Q: What surface of the bacterial toxin HicA does this antibody Fv cover?

A: A patch of helices and adjoining loops, with a little of one strand. Structures and binding changes alike are computed, and no measurement confirms them.

Q: Here are the sequences, numbered sequentially along each chain.

Target: MSIEDAIRSLRSNPKGIRFSELVTICDLFFGTPRQSGTSHRVYRMPWPGDPRVNIQNDRGMAKAYQVRQVIRALGMLEDRLNDAT

Starting Fv: VH: DVQLQESGPSLVKPSQTLSLTCSVTGDPERIFALSWIRKFPGNRLEYMGYVAGLPIPYYNPSLKSRISITRDTSKNQYYLDLNSVTTEDTATYYCANLYLDYWGQGTLVTVSA VL: DIVLTQSPATLSVTPGNSVSLSCRASQSISNRLHWYQQKSHESPRLLIKYASTLESGIPSRFSGSGSGTDFTLSINSVETEDFGMYFCQQNYNKQVTFGGGTKLEIK

Predicted starting complex, target first:
Amino acid sequence: MSIEDAIRSLRSNPKGIRFSELVTICDLFFGTPRQSGTSHRVYRMPWPGDPRVNIQNDRGMAKAYQVRQVIRALGMLEDRLNDAT
Amino acid sequence: DVQLQESGPSLVKPSQTLSLTCSVTGDPERIFALSWIRKFPGNRLEYMGYVAGLPIPYYNPSLKSRISITRDTSKNQYYLDLNSVTTEDTATYYCANLYLDYWGQGTLVTVSA
Amino acid sequence: DIVLTQSPATLSVTPGNSVSLSCRASQSISNRLHWYQQKSHESPRLLIKYASTLESGIPSRFSGSGSGTDFTLSINSVETEDFGMYFCQQNYNKQVTFGGGTKLEIK
């Protein structure tokens, strides 16, 4: 799964994303979370300002605003990788 | 502070696979992506590629058929595999972060019969 | 491929004098040119990023200029610790290449 594929998947229906799907994407692209559990995960981004992406389990679903935050972070990740090469 | 250290064999025979490890200590979370660079005799530097999260590798097209860069986040280790080496692959190998502002010490690998 | 040509190959200087090192790209790379120092038995050290931005912790006697194809690293009043190899590096358009280097040596 590419970053572009992940963004497209999440953008198609932010309100319909399962928490487990969002965890899979975040673990895949952001690596091991700073804090993890069955209901809450925090990922540190590798760029200045130490922004963090926080995702929470809402009765088996991801929160739509957090899905949108993940989409933005994936976009920034793609941009930084392109800037490095 | 982040510290990067290359390790692996210093001598590899032609046609074999060169395999190196980069270990990250100090503050490993500051390394999101890791690059491999090599320096040939005569001071020529070559960017080999990076890996940034699974499964996001980038490889220099000149090496694409022979190179694999992988990571194990549980061990804070990154790996370089270069297949089918020749004497022309003799170089000092470095790992560095994505932006090339943190570098390992380097390890000399000689490819010789 | 984008080729970076560094000149001169070797530059001899007495400490206290100032020098300029040249890096020329085979095509425009905008400001995506970075400078590294490598002393004997050490790893490369980033000095200047994006042609002219001094990296944190690098002495202010180092400066960079240029854009497009012609780039210069300047060292004002060279100190004995500055001797070694200097490399330029570009990362334009999904390609990363290094120049051939300039050796800065004492007199």

What comes of heavy-chain Phe32Leu/Leu54Phe/Leu98Ile?

A: The starting design has no reliable pose, so the old residues' contacts are unknown. The variant ranks about the same. It cannot be placed reliably either, and the start remains the running best.

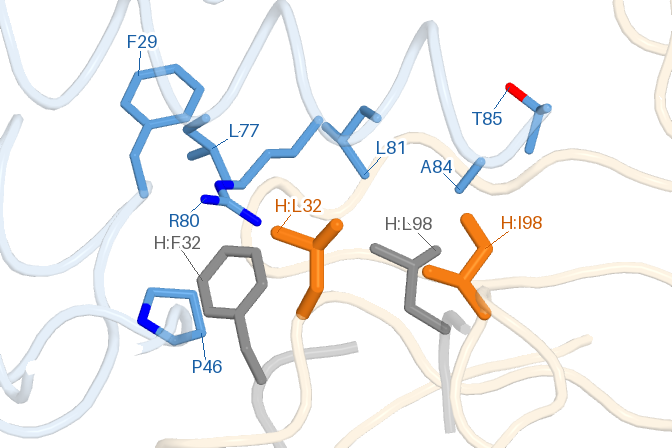
Heavy-chain Phe32Leu/Leu98Ile near target Pro46, Leu77 and Leu81, with old side chains gray, new ones orange and target residues blue. In every panel, a dashed line is a polar contact in that particular model; the text goes by what most predictions agree on, which may be fewer bonds.

Q: And heavy-chain Ile56Thr/Tyr58Pro?

A: The original contacts of these CDR-H2 residues are likewise unknown. Predicted affinity increases, making this the running best. A pose now emerges, though neither new residue steadily touches the target, so any effect may come through loop shape.

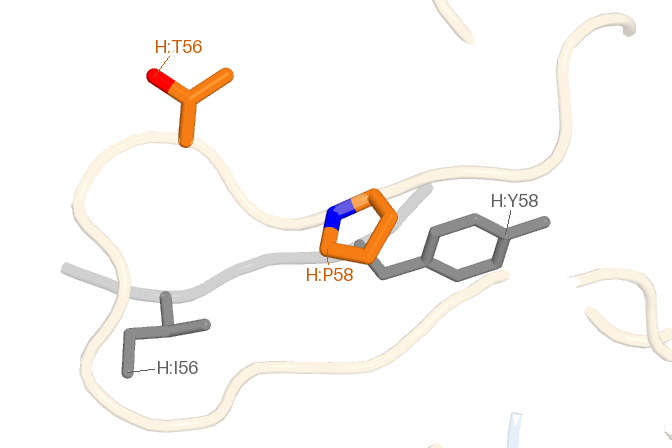
Heavy-chain Ile56Thr/Tyr58Pro, with the old binder laid onto the new pose and no target residue close enough to draw.

Q: How does heavy-chain Arg30Met/Phe32Met fare?

A: In CDR-H1, Arg30 grazes target Pro46 and Pro48, while Phe32 rests against target Pro46, Leu77 and Leu81. The pair ranks worse and is dropped. Its pose is uncertain; losing the ring's nonpolar packing or the arginine's charge could be responsible.

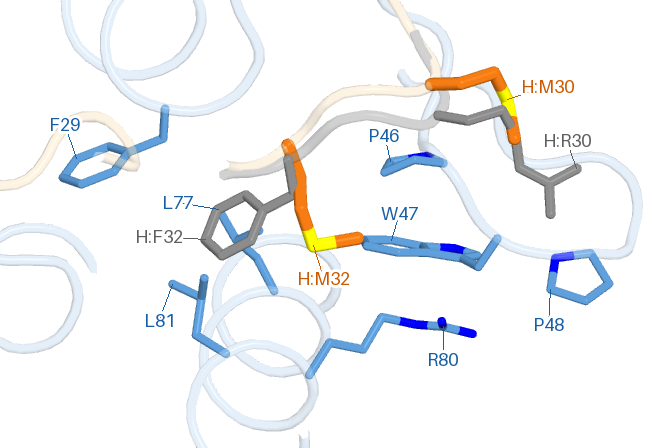
Heavy-chain Arg30Met/Phe32Met near target Pro46, Pro48, Leu77 and Leu81.

Q: What about heavy-chain Gly53Leu/Leu98Gln?

A: Gly53 brushes target Leu28 and Phe29, and Leu98 in CDR-H3 lies against target Leu81 and Ala84. This variant is predicted to diminish binding and is set aside. With no dependable pose, one can only suspect that leucine crowds the glycine's place or that polar glutamine suits a greasy patch poorly.

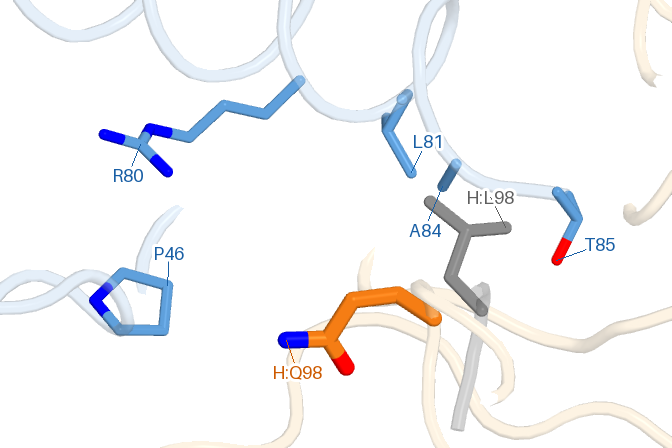
Heavy-chain Leu98Gln near target Leu81 and Ala84.

Q: What happens with heavy-chain Phe32Ile/Pro55Val/Pro58Lys?

A: Phe32 meets target Pro46, Leu77 and Leu81, Pro55 meets target Met1, and Pro58 has no steady partner. Predicted affinity is higher, and all three are carried forward. Ile32 keeps only Pro46, Val55 nestles against target Leu28 and Phe29, and Lys58 skims target Thr85.

Heavy-chain Leu54 gains a backbone hydrogen bond with target Leu28, and heavy-chain Tyr99 bonds to target Asp83. Meanwhile, heavy-chain Arg71 loses its bond to Leu28's backbone, and heavy-chain Thr73 leaves target Gly31. Removing two prolines may let CDR-H2 settle, but no single replacement can be credited.

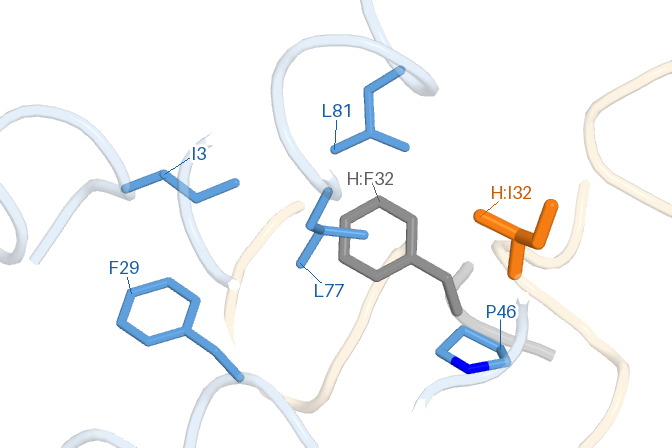
Heavy-chain Phe32Ile near target Pro46, Leu77 and Leu81.

Q: Where does heavy-chain Glu29Trp/Ile31Asp/Tyr99Lys land?

A: Glu29 forms a salt bridge with target Arg44, Ile31 just reaches target Pro46, and Tyr99 bonds to target Asp83 while covering Ala84. The variant ranks far worse and is discarded. It has no trustworthy pose, plausibly because the salt bridge and the tyrosine's contacts go together.

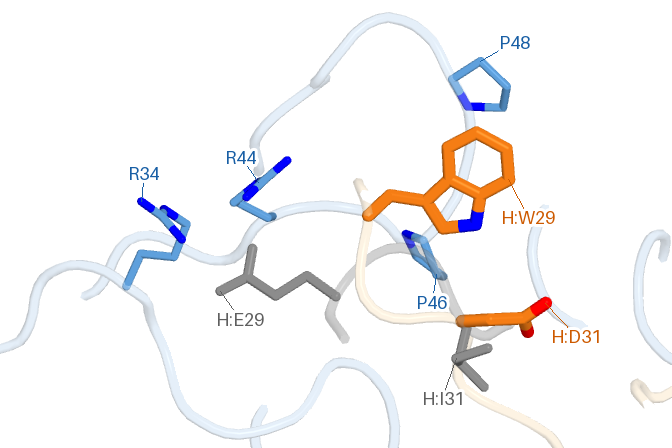
Heavy-chain Glu29Trp/Ile31Asp near target Arg34, Arg44 and Pro46.

Q: And heavy-chain Gly53Phe with light-chain Tyr50Arg?

A: Gly53 lightly touches target Leu28 and Phe29, and Tyr50 in CDR-L2 hydrogen-bonds to target Asp83. Predicted affinity decreases sharply, so neither is kept. The pose is unresolved; the ring may not fit where glycine sits, or arginine may be a poor substitute for the tyrosine.

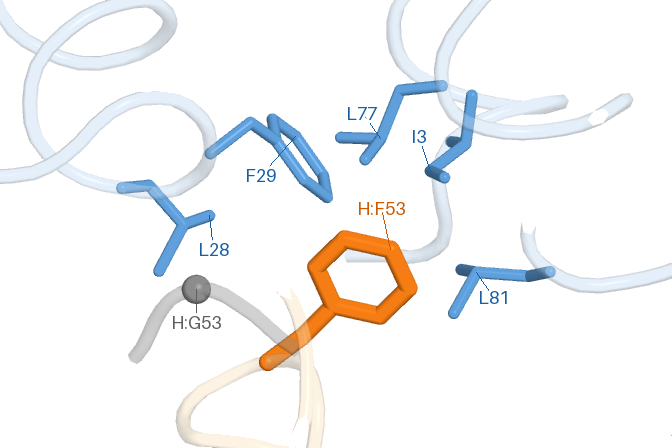
Heavy-chain Gly53Phe near target Leu28 and Phe29.

Q: What does light-chain Lys94Arg do?

A: Lys94 in CDR-L3 makes a backbone-to-backbone hydrogen bond with target Thr85. Predicted affinity is essentially unchanged, and lysine stays. Arginine preserves that bond, leans on target Asn82 and Thr85, and hydrogen-bonds to Asn82, while heavy-chain Glu29 gains a salt bridge with target Arg34. These extra contacts bring no evident benefit.

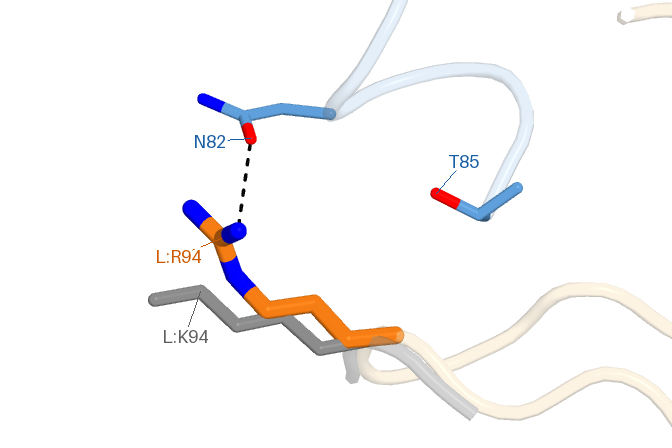
Light-chain Lys94Arg near target Asn82 and Thr85.

Q: How about heavy-chain Arg30Ile/Lys58Leu/Tyr99Met?

A: Arg30 and Lys58 only graze target Pro46 and Thr85, respectively, whereas Tyr99 engages target Asp83 and Ala84. The set is predicted to diminish binding greatly and is not retained. No reliable pose results. Methionine lacks tyrosine's hydroxyl, though losing two positive charges could also matter.

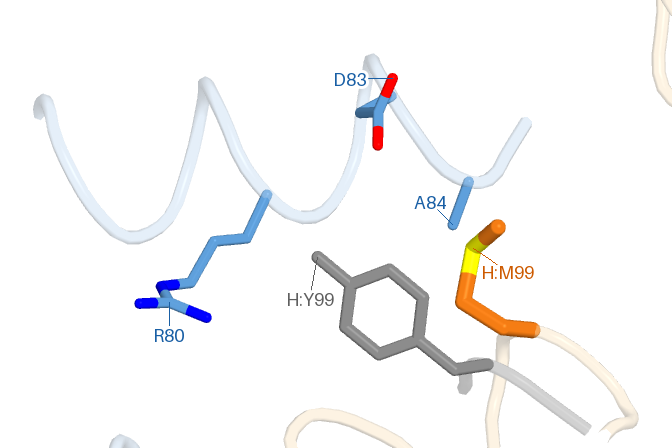
Heavy-chain Tyr99Met near target Asp83 and Ala84.

Q: What follows from heavy-chain Ile32Phe/Thr56Val/Pro57Lys?

A: Ile32 contacts target Pro46, Thr56 now rests on target Ile3, and Pro57 has no lasting contact. The variant ranks about level, so the running best stands. Phe32 adds target Leu77, Val56 adds target Phe29, and Lys57 finds no steady partner. Heavy-chain Glu29 gains a salt bridge with target Arg34, but heavy-chain Tyr99 loses its bond to target Asp83. Gains and losses may cancel.

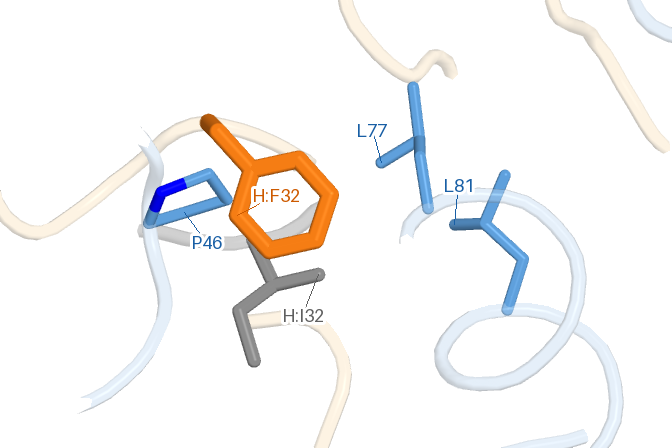
Heavy-chain Ile32Phe near target Pro46, Leu77 and Leu81.

Q: And heavy-chain Ala52Gly/Leu54Phe with light-chain Asn91Asp?

A: Ala52 sits against target Leu81, and Leu54 bonds backbone to backbone with target Leu28. Asn91 in CDR-L3 hydrogen-bonds to the backbone of target Asp83 and Ala84 and presses on Ala84. Predicted affinity is much lower, and all three are dropped. The pose is uncertain. Aspartate would bring negative charge near Asp83, but the lost methyl or added ring may contribute.

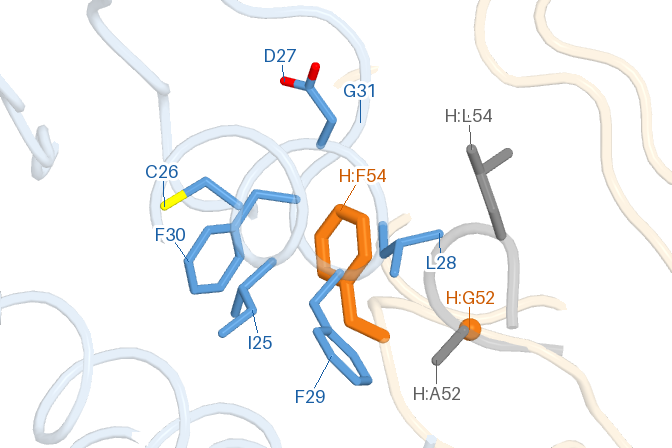
Heavy-chain Ala52Gly/Leu54Phe near target Leu28 and Phe29, with the variant laid onto the earlier design's pose.

Q: What of light-chain Asn91Arg alone?

A: Asn91 holds the backbone of target Asp83 and Ala84. The replacement ranks far worse, so asparagine remains. No dependable pose is found; arginine is probably too long for the amide's close-range bonds.

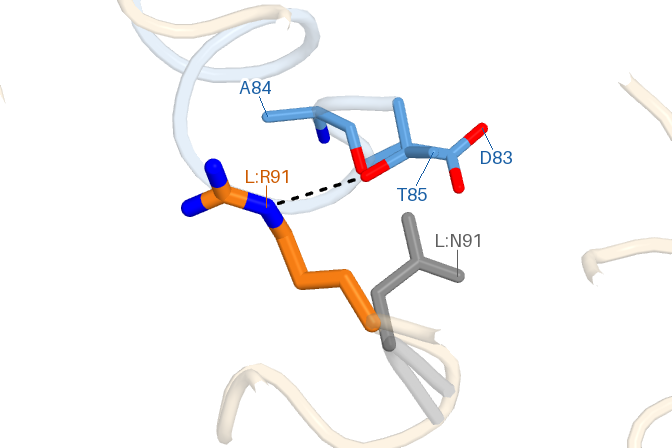
Light-chain Asn91Arg near target Asp83, Ala84 and Thr85.

Q: How does heavy-chain Arg30Trp/Leu54Val/Leu98Ile compare?

A: Arg30 skims target Pro46, Leu54 bonds to target Leu28's backbone, and Leu98 covers target Leu81 and Ala84. Predicted affinity decreases, leaving the running best in place. Trp30 brushes target Arg44, Val54 keeps the bond and nestles against Leu28, and Ile98 trades Leu81 for target Thr85.

Heavy-chain Ile32 gains target Arg80, but heavy-chain Tyr50 also leaves Leu81, and heavy-chain Tyr99 loses its bond to target Asp83. A looser hold on this helix may explain the decline.

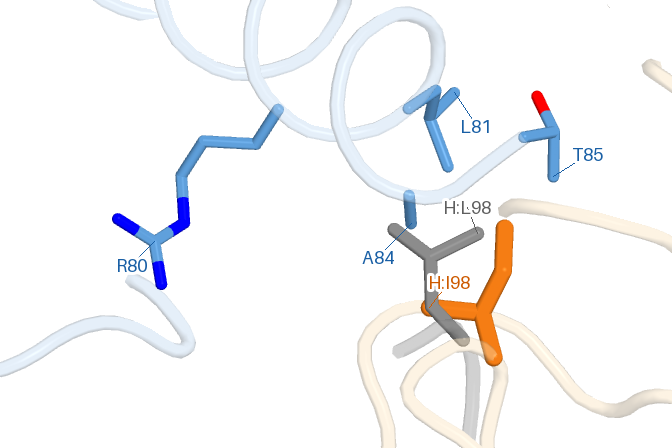
Heavy-chain Leu98Ile near target Leu81, Ala84 and Thr85.

Q: And light-chain Asn91Ser?

A: Here too, the asparagine bonds to the backbone of target Asp83 and Ala84. Serine ranks worse and is not adopted. It still touches Ala84 but makes neither hydrogen bond, presumably because it is too short.

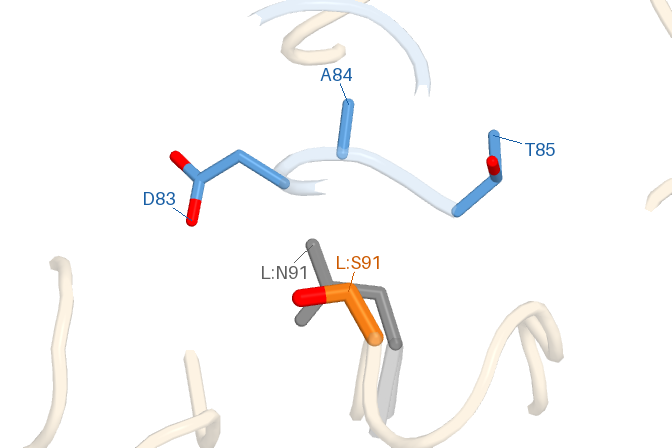
Light-chain Asn91Ser near target Asp83 and Ala84.

Q: What does heavy-chain Pro57Lys do alone?

A: Pro57 has no steady contact with the target. The replacement is predicted to boost binding greatly and joins the running best. Lys57 has no steady contact either, so contacts do not explain the gain. Loop freedom or charge might, although the same replacement brings no net gain alongside heavy-chain Ile32Phe/Thr56Val.

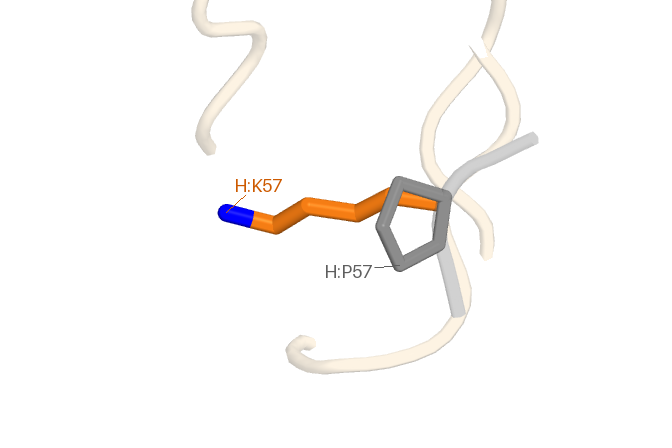
Heavy-chain Pro57Lys, with no target residue close enough to draw.

Q: What about heavy-chain Val55Ser with light-chain Tyr50Arg?

A: Val55 lies against target Leu28 and Phe29 and bonds to Leu28's backbone, while Tyr50 bonds to target Asp83. Predicted affinity is far lower, and both are rejected. Ser55 retains only the packing against Leu28, Arg50 has no steady partner, and heavy-chain Tyr99 loses its bond to Asp83. Weakening both the nonpolar patch and the Asp83 network probably accounts for it.

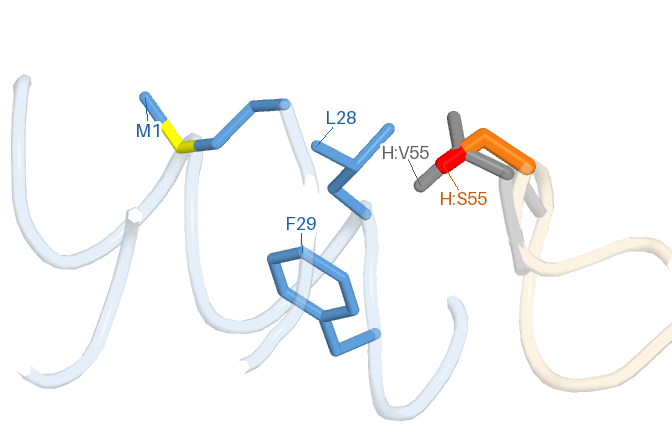
Heavy-chain Val55Ser near target Met1, Leu28 and Phe29.

Q: Which design is best overall?

A: The one carrying heavy-chain Phe32Ile/Pro55Val/Ile56Thr/Pro57Lys/Tyr58Lys. It ranks far better than the start, and its interface is predicted with confidence.

Its sequence: VH: DVQLQESGPSLVKPSQTLSLTCSVTGDPERIIALSWIRKFPGNRLEYMGYVAGLVTKKYNPSLKSRISITRDTSKNQYYLDLNSVTTEDTATYYCANLYLDYWGQGTLVTVSA VL: DIVLTQSPATLSVTPGNSVSLSCRASQSISNRLHWYQQKSHESPRLLIKYASTLESGIPSRFSGSGSGTDFTLSINSVETEDFGMYFCQQNYNKQVTFGGGTKLEIK

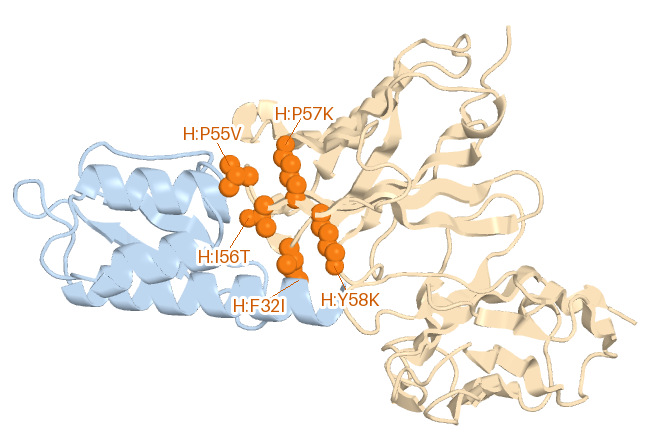
The whole final complex, with the target pale blue, the binder pale orange and side chains that differ from the start as orange spheres.

Q: What does this target want from a binder?

A: The predictions favor nonpolar side chains over its nonpolar patches: heavy-chain Leu54 and Val55 at target Leu28 and Phe29, backed by main-chain hydrogen bonds, and heavy-chain Tyr50, Ala52 and Leu98 around target Leu81. Heavy-chain Ile32 covers target Pro46, and heavy-chain Glu29 supplies an acid for target Arg44.

At target Asp83 and Ala84, they favor hydrogen-bond donors of suitable reach: heavy-chain Tyr99, light-chain Tyr50 and especially light-chain Asn91, with light-chain Arg32 adding a salt bridge. They also prefer lysine to proline at heavy-chain 57, despite its lack of contacts.

They argue against arginine or serine at light-chain 91. Less certainly, since these come only in combinations, they disfavor bulk at heavy-chain 53, replacing heavy-chain Tyr99, and arginine at light-chain 50.